# A minibinder for ribonuclease VapC

The binding site on ribonuclease VapC from Mycobacteriaceae mixes two kinds of chemistry. Leucines and alanines offer a nonpolar surface, while the arginines around them carry positive charge. A binder has to cover the first without cutting the second off from water or a polar partner.

Target sequence: MGRSSTTTRSGSYGLAINAEHVLVDTSAALALAQRENPFHRAARARLLSCRRGMSGHAAVELLSVLTRLPPPQRLSPAAALRLEVTNFPDSRFLSATDTADLLQEFVQAGLAGGALYDGLVGAAAREHKLPLITCDRRAEPTYRVLGVTYELLLPHGGAT

Starting binder, 64 residues: DEEEERKQLRRLAKKALKRARKEGETDPEKIADAAMDEYLAEGGDSIEVDVYVFVLSVLKEEMK

The predicted pose of the binder on its target:
């Protein structure tokens, strides 16, 4: 049984006529992709009914993480890319113009070190005006300071 | 349930391997990709790392 009780054959689109388009950072992507992730159930509940894609730099970050997992979970680069594209077919990326301007904004916002990569991820979602789904509380200050529309997932606490 | 899923995944892995042997394909990852295509066609919602890794482990065991 599908996620939608209204699944009919109204064309190849199938389940929902106007499925929400969301972007994910690496934390939410891993939450969906790994069954033992504490956020897995929350990610499935939020993401499976959506058009979903990676947000900017997070597309590269996901490949890096999947190819560095401890065995036996470690994927080859080709397998990691297939998993990413299959799970996140509607990714969005920064334009060349936006990227060149962002460094000044990041510095003025006080971003440093790893937070700069969260900035790239958030900026891509902001440019495309799409909500960014994250499981990473530590990224919230960066997304807030950049004005990103984001949603933090919480692990399921036993309610189902 | 998990037991039924494992049975499905083993069946799909073995089916993909039988076809690969006829076609001369020897790369376990390409064979696993074929099994995953069929898994999705049978109603799988997404490709999880755990599902892919399980299929690959079945293939490597069967190809010894």
């Amino acid at each position: 049984m599908g996620r939608s009780s209204t699944t009919t054959r109204s064309g190849s689109y199938g389940l929902a006529i106007n499925a929400e388009h969301v972007l994910v950072d690496t934390s939410a992507a891993l939450a969906l992709a790994q069954r033992e992730n504490p956020f897995h159930r929350a990610a499935r509940a939020r993401l499976l009914s959506c058009r979903r894609g990676m947000s900017g730099h997070a597309a590269v970050e996901l490949l890096s993480v999947l190819t560095r997992l401890p065995p036996p979970q470690r994927l080859s680069p080709a397998a990691a890319l297939r998993l990413e594209v299959t799970n996140f077919p509607d990714s969005r990326f920064l334009s060349a113009t936006d990227t060149a301007d962002l460094l000044q904004e990041f510095v003025q916002a006080g971003l440093a070190g790893g937070a700069l990569y969260d900035g790239l991820v958030g900026a891509a979602a902001r440019e495309h005006k799409l909500p960014l789904i994250t499981c990473d509380r530590r990224a919230e200050p960066t997304y807030r300071v950049l004005g990103v529309t984001y949603e933090l997932l919480l692990p399921h606490g036993g309610a189902t | 349930d998990e037991e039924e899923e494992r049975k499905q995944l083993r069946r799909l892995a073995k089916k993909a391997l039988k076809r690969a042997r006829k076609e001369g394909e020897t790369d376990p990852e390409k064979i696993a990709d074929a099994a995953m295509d069929e898994y999705l066609a049978e109603g799988g919602d997404s490709i999880e790392v755990d599902v892919y890794v399980f299929v690959l482990s079945v293939l490597k065991e069967e190809m010894k």

All structures and binding effects described here are computed, and none is measured. Each variant is made from, and compared with, the parent, meaning the best design up to that point.

## The binder's third helix and the loop before it

Variant 1 puts isoleucine in place of Val49 on the binder, and predicted binding is level with the parent. This position, early in the third helix, keeps its backbone hydrogen bond to the target's Ala33. The larger side chain reaches the target's Leu66 but gives up Leu75 and Leu83, apparently an even trade of nonpolar contacts. Val49 stays.

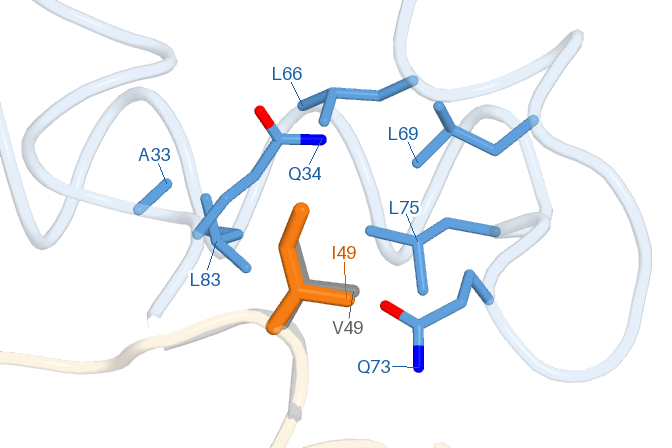
Isoleucine in place of Val49 near target Ala33, Leu66, Leu75 and Leu83, with the old side chain gray, the new one orange and target residues blue. In every panel, a dashed line is a polar contact in that particular model; the discussion ignores those that don't recur across predictions.

Variant 2 has glutamate in place of Asp33, lysine in place of Asp45, leucine in place of Glu48 and alanine in place of Val53. It is predicted to bind about as well as the parent and is not kept. The first three positions lose their salt bridges to the target's Arg82, Arg44 and Arg35, and Ala53 only grazes its Pro72. New interactions may compensate: Lys45 makes a backbone hydrogen bond with target Arg52, and the binder's Asp50 pairs with Arg35.

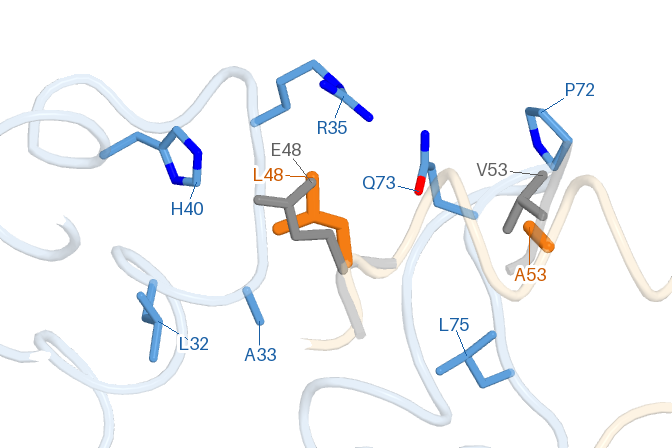
Leucine in place of Glu48 and alanine in place of Val53, with target Ala33, Arg35, His40, Pro72 and Gln73.

Valine in place of Ile47 with tyrosine in place of Val53, variant 3, is a large predicted impairment and is dropped. Val47, in the loop, still touches the target's Thr86 and keeps the backbone hydrogen bond to Asn87. Tyr53 retains target Pro72 but loses Gln73, and the binder's Val49 and Asp50 also shed contacts. The bulky ring may disturb the seating of the helix, though neither substitution is tested alone.

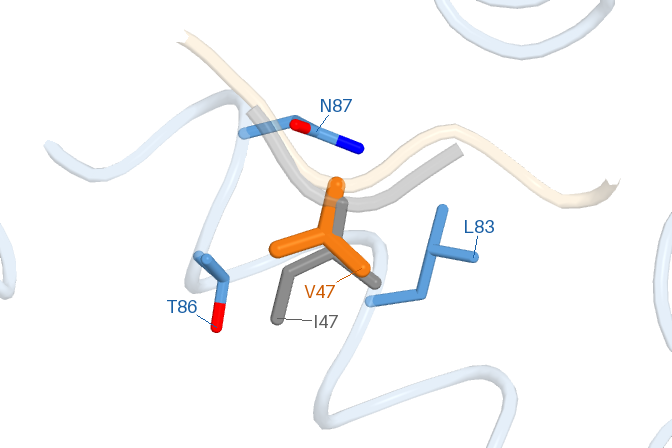
Valine in place of Ile47, with target Leu83, Thr86 and Asn87.

Variant 4, with glutamate in place of Asp45 and asparagine in place of Glu48, is predicted to lower affinity and is set aside. Glu45 keeps the salt bridge to the target's Arg44 but leaves its Leu48. Glu48 had engaged target Arg35, His40 and Arg44, whereas Asn48 touches only Ala33. This thinning of the loop's contacts is a plausible cause.

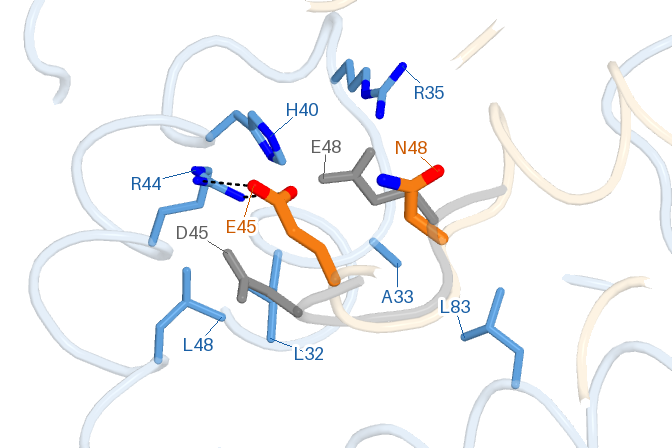
Glutamate in place of Asp45 and asparagine in place of Glu48, with target Ala33, Arg35, His40, Arg44 and Leu48.

Variant 5 has only alanine in place of Val53, and computed binding falls, so valine stays. Valine rests against the target's Pro72 and Gln73, a surface that a methyl group seems too small to cover. The same substitution is present in variant 2, where the other changes presumably offset it.

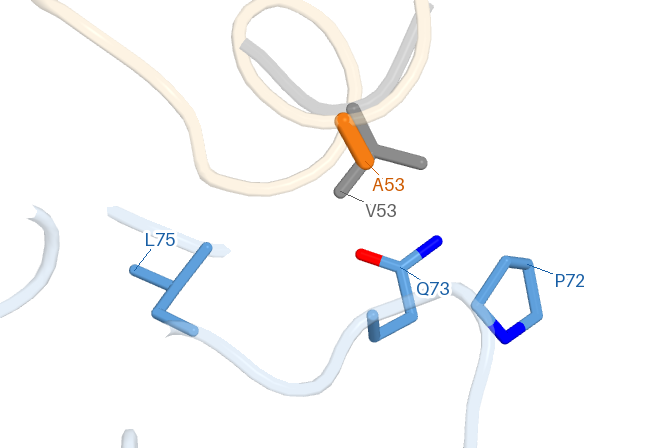
Alanine in place of Val53, with target Pro72, Gln73 and Leu75.

With aspartate in place of Glu48, variant 6 is modelled as equivalent to the parent and does not replace it. The shorter acid still lies against the target's Ala33 and pairs with Arg35, but no longer reaches His40 or Arg44. Those more distant contacts appear dispensable here.

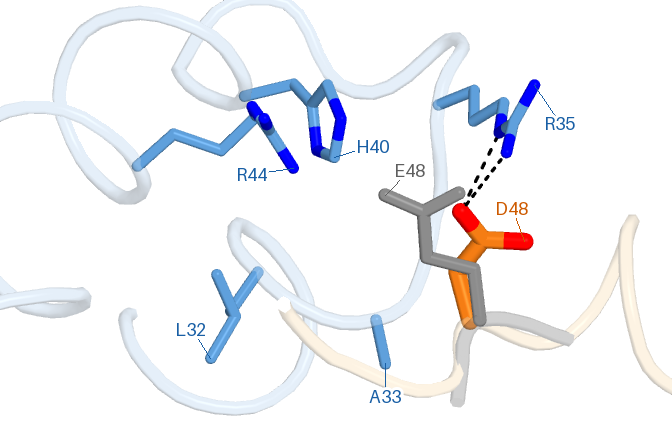
Aspartate in place of Glu48, with target Ala33, Arg35, His40 and Arg44.

Glutamine in place of Val49, variant 7, is a probable impairment in the predictions and is not retained. It keeps the backbone bond to the target's Ala33 and adds hydrogen bonds to Gln34 and the Gln73 backbone, but the binder's Asp50 and Val53 lose their contacts with Gln73. The new bonds may not repay the cost of placing an amide among the target's leucines.

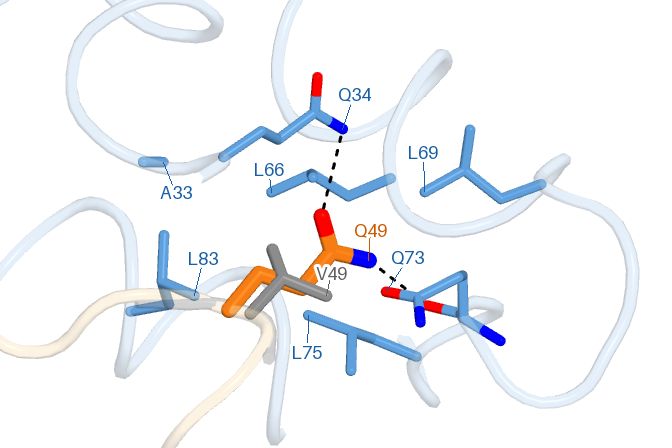
Glutamine in place of Val49, with target Ala33, Gln34, Gln73, Leu75 and Leu83.

## Acidic positions across the binder

Variant 8 combines alanine in place of Glu5, aspartate in place of Glu29, glutamate in place of Asp33 and asparagine in place of Asp45. Its expected affinity is lower, and the parent stands. Position 5, in the first helix, loses its salt bridge to the target's Arg35, and position 45 loses Arg44 and Leu48. In the second helix, Glu33 still pairs with target Arg82, but Asp29 falls short of a hydrogen bond to Ser76. The whole binder also shifts on the target, so no single cause stands out.

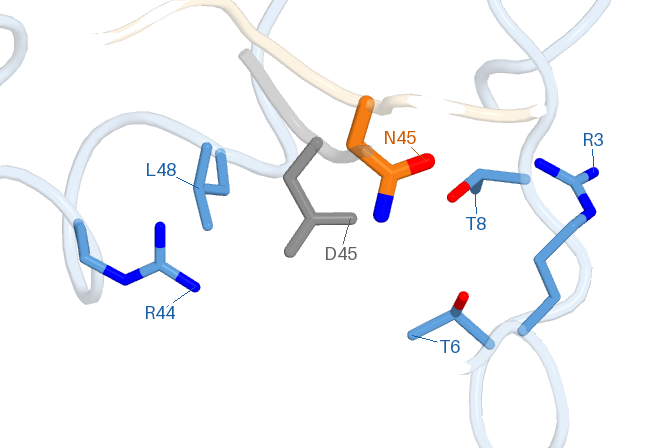
Asparagine in place of Asp45, with target Arg44 and Leu48 and the N-terminal Arg3, Thr6 and Thr8.

Variant 9 puts threonine in place of Glu29 alone; predicted binding goes down and the change is discarded. Glutamate hydrogen-bonds to the target's Ser76, whereas threonine makes no lasting contact. Together with the aspartate in variant 8, this suggests that the position needs reach.

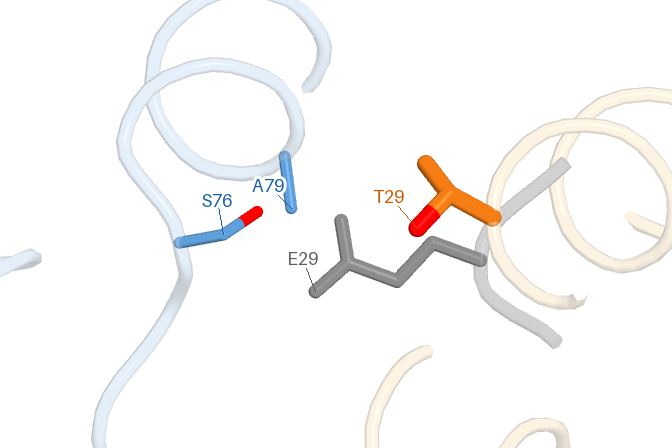
Threonine in place of Glu29, with target Ser76 and Ala79.

Glutamine in place of Asp33, variant 10, leaves the binder about equal to the parent in computed affinity and is not adopted. The amide still lies against the target's Arg82, although the salt bridge is gone. That ion pair evidently adds little in this parent.

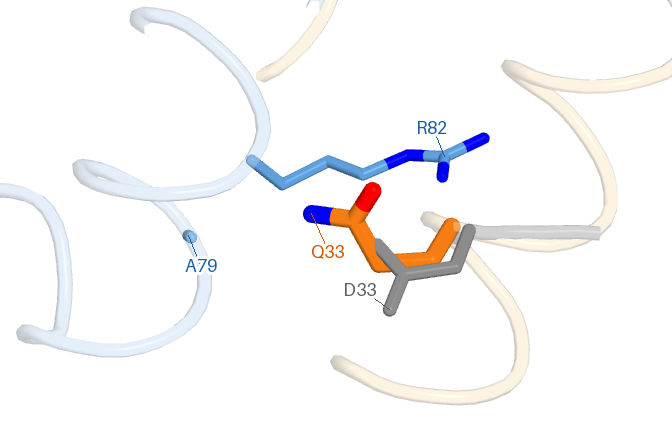
Glutamine in place of Asp33, with target Ala79 and Arg82.

Lysine in place of Arg6 with glutamate in place of Asp45 is a predicted improvement, and this design, variant 11, becomes the parent. Neither residue at position 6 makes sustained contact with the target. Glu45 holds the target's Arg44 and Leu48 and adds a backbone hydrogen bond with Arg52, a fuller engagement than it achieves in variant 4. It is the likelier contributor, but an indirect effect of Lys6 cannot be excluded.

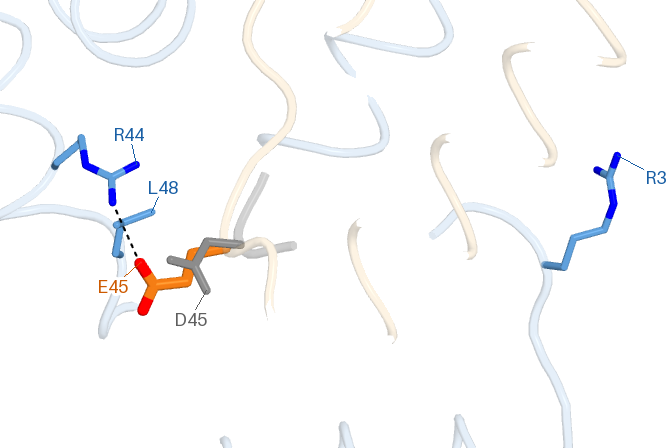
Glutamate in place of Asp45, with target Arg3, Arg44 and Leu48.

Variant 12, with aspartate in place of both Glu45 and Glu48, comes out as affinity-lowering in the calculation and is dropped. Asp45 loses the bond with the target's Arg52, and Asp48 loses His40 and Arg44. Since Asp48 alone is neutral in variant 6, the result points tentatively to the longer acid at position 45.

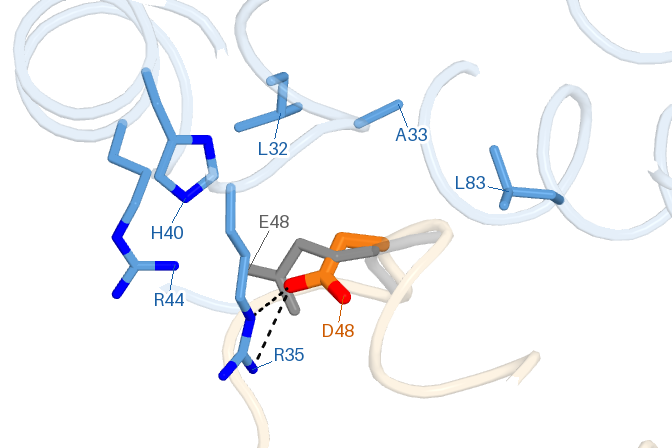
Aspartate in place of Glu48, with target Ala33, Arg35, His40 and Arg44.

## Around the target's Arg35, Arg44 and Arg82

Variant 13 has aspartate in place of Glu48 and glutamate in place of Val51, and modelled binding drops, leaving the parent unchanged. Val51, in the third helix, only brushes the target's Arg35, while Glu51 forms a salt bridge with it. However, Asp48 and the binder's Asp50 no longer lie closely against that arginine. Another acid may simply compete with its neighbours for the same partner.

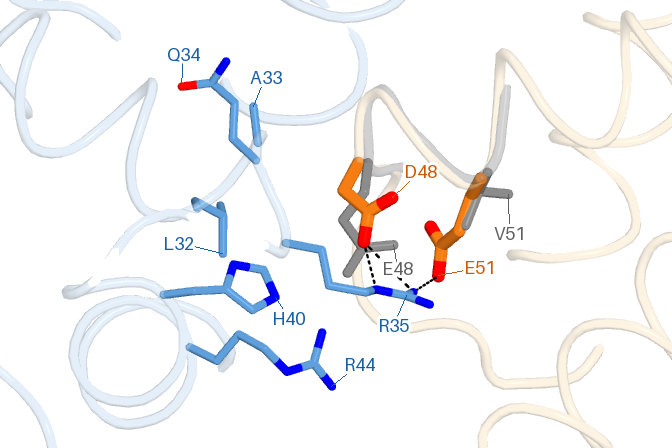
Aspartate in place of Glu48 and glutamate in place of Val51, with target Ala33, Gln34, Arg35 and Arg44.

Variant 14 carries methionine in place of Asp1, aspartate in place of Glu48, methionine in place of Val51 and glutamate in place of Tyr52. It is predicted to be a better binder and takes over as the parent. Both methionines only skim the target's Arg35, and Asp48 keeps its salt bridge there. Glu52 preserves tyrosine's contacts with target Leu75 and Ala79 while adding a salt bridge to Arg82. The binder's Glu29 now also engages Arg82 and Ala78, as its Asp37 lets go of Arg82. This rearrangement may explain the gain, but no substitution is isolated.

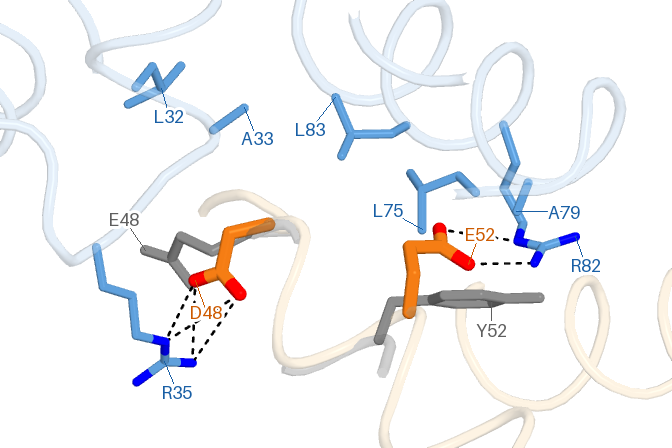
Aspartate in place of Glu48 and glutamate in place of Tyr52, with target Arg35, Leu75, Ala79 and Arg82.

Tyrosine in place of Glu5 with glutamine in place of Glu45, variant 15, is a likely setback for predicted binding and is not kept. Tyr5 lies against the target's Arg35, and Gln45 touches Leu48 and makes the backbone bond with Arg52. The salt bridges to Arg35 and Arg44 both disappear, suggesting that charge matters at one or both positions.

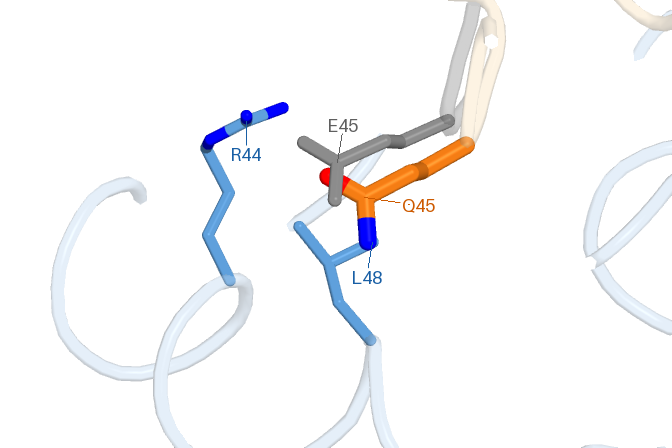
Glutamine in place of Glu45, with target Arg44 and Leu48.

Variant 16, phenylalanine in place of Met36, is predicted to enhance affinity and becomes the parent. Both side chains extend from the second helix to the target's Arg82, and the binder's Asp33 loses some contact with that residue after the change. No new partner explains the gain, but a flat, rigid ring may support the arginine better than flexible methionine does.

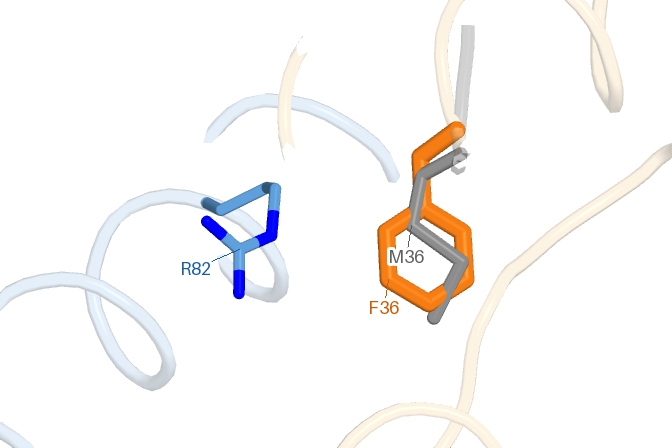
Phenylalanine in place of Met36, with target Arg82.

Variant 17 puts threonine in place of Asp48, and expected binding is flat, so aspartate remains. Threonine keeps the target's Ala33 but loses Arg35. The binder's Ser46 gains target Leu32, while its Ile47 leaves Arg82 and Leu83. Charge at position 48 seems optional here, perhaps because other acids still serve Arg35.

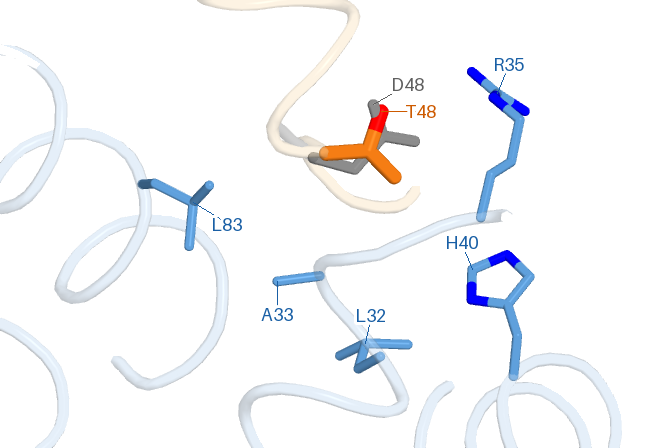
Threonine in place of Asp48, with target Leu32, Ala33, Arg35 and Leu83.

Relative to the parent, glutamate in place of Asp50 makes variant 18 a comparable binder by prediction, and it is not adopted. Either acid lies along the target's Arg35 and forms a salt bridge with it, so the flexible arginine seems to accommodate both lengths.

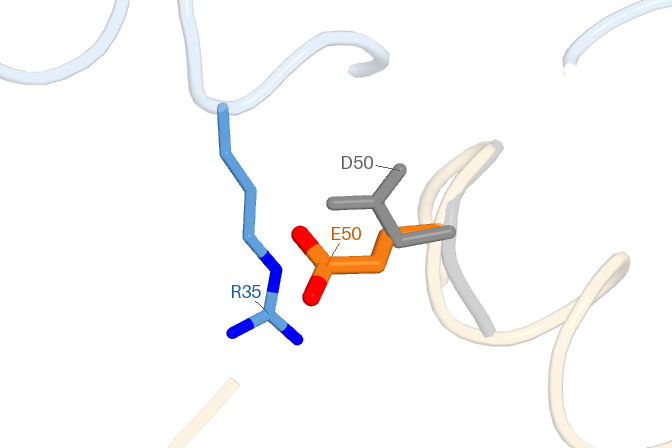
Glutamate in place of Asp50, with target Arg35.

Variant 19 has tyrosine in place of Phe36, phenylalanine in place of Ile47, glycine in place of Asp50 and asparagine in place of Glu52. The predicted impairment is large, and the parent stands. Tyr36 has only slight contact with the target's Arg82, Phe47 loses Thr86, and Gly50 abandons Arg35. Asn52 loses the Arg82 salt bridge and most of its nonpolar contact, and the binder's Glu29 also releases Arg82. Glycine may destabilize the helix as well, so the loss cannot be assigned to one change.

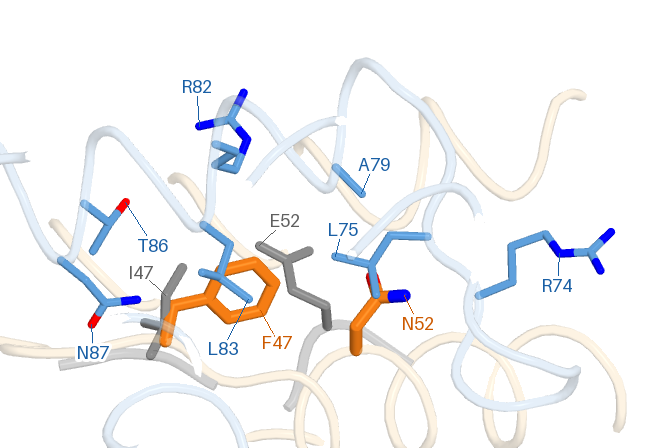
Phenylalanine in place of Ile47 and asparagine in place of Glu52, with target Leu75, Ala79, Arg82, Leu83 and Thr86.

## The assembled interface

The best design overall is variant 16, which is predicted to bind far better than the starting design, with a confidently modelled interface. It carries forward Met1, Lys6, Phe36, Glu45, Asp48, Met51 and Glu52.

Final sequence: MEEEEKKQLRRLAKKALKRARKEGETDPEKIADAAFDEYLAEGGESIDVDMEVFVLSVLKEEMK

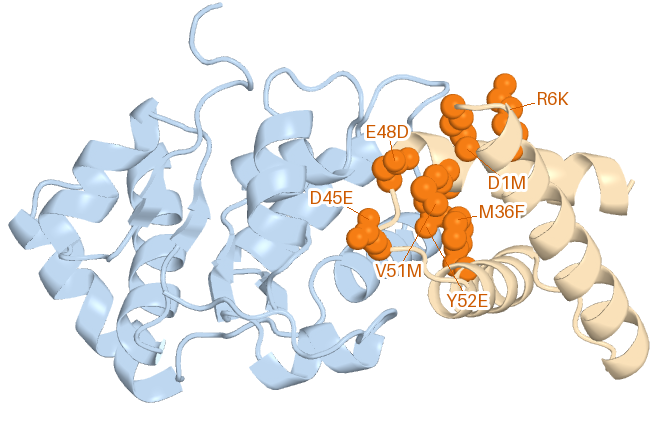
The final complex, with the target pale blue, the binder pale orange and side chains that differ from the start as orange spheres.

## What the target wants from a binder

The predictions favor modest nonpolar side chains at the centre of the interface. Valine or isoleucine at binder position 49 sits among the target's leucines and makes a backbone bond to its Ala33. Val53 covers the surface by target Gln73, and Ile47 rests on Leu83 and Thr86 with a backbone bond to Asn87.

Around this centre they favor well-placed acids. The target's Arg82 is met by the binder's Glu29 and Glu52 and by the ring of Phe36, with Glu29 also reaching Ser76. Binder Glu45 serves target Arg44, while Glu5 and either acid at position 50 serve Arg35. The support for positions 5, 45 and 52 comes from combined substitutions and is less certain. Binder positions 33 and 48 can each tolerate a neutral residue.

The predictions argue against glutamine at binder position 49, alanine at 53 and a short side chain at 29. More tentatively, they disfavor aromatic rings at 47 and 53, glycine at 50, and an extra acid at 51, where the target's Arg35 already has partners.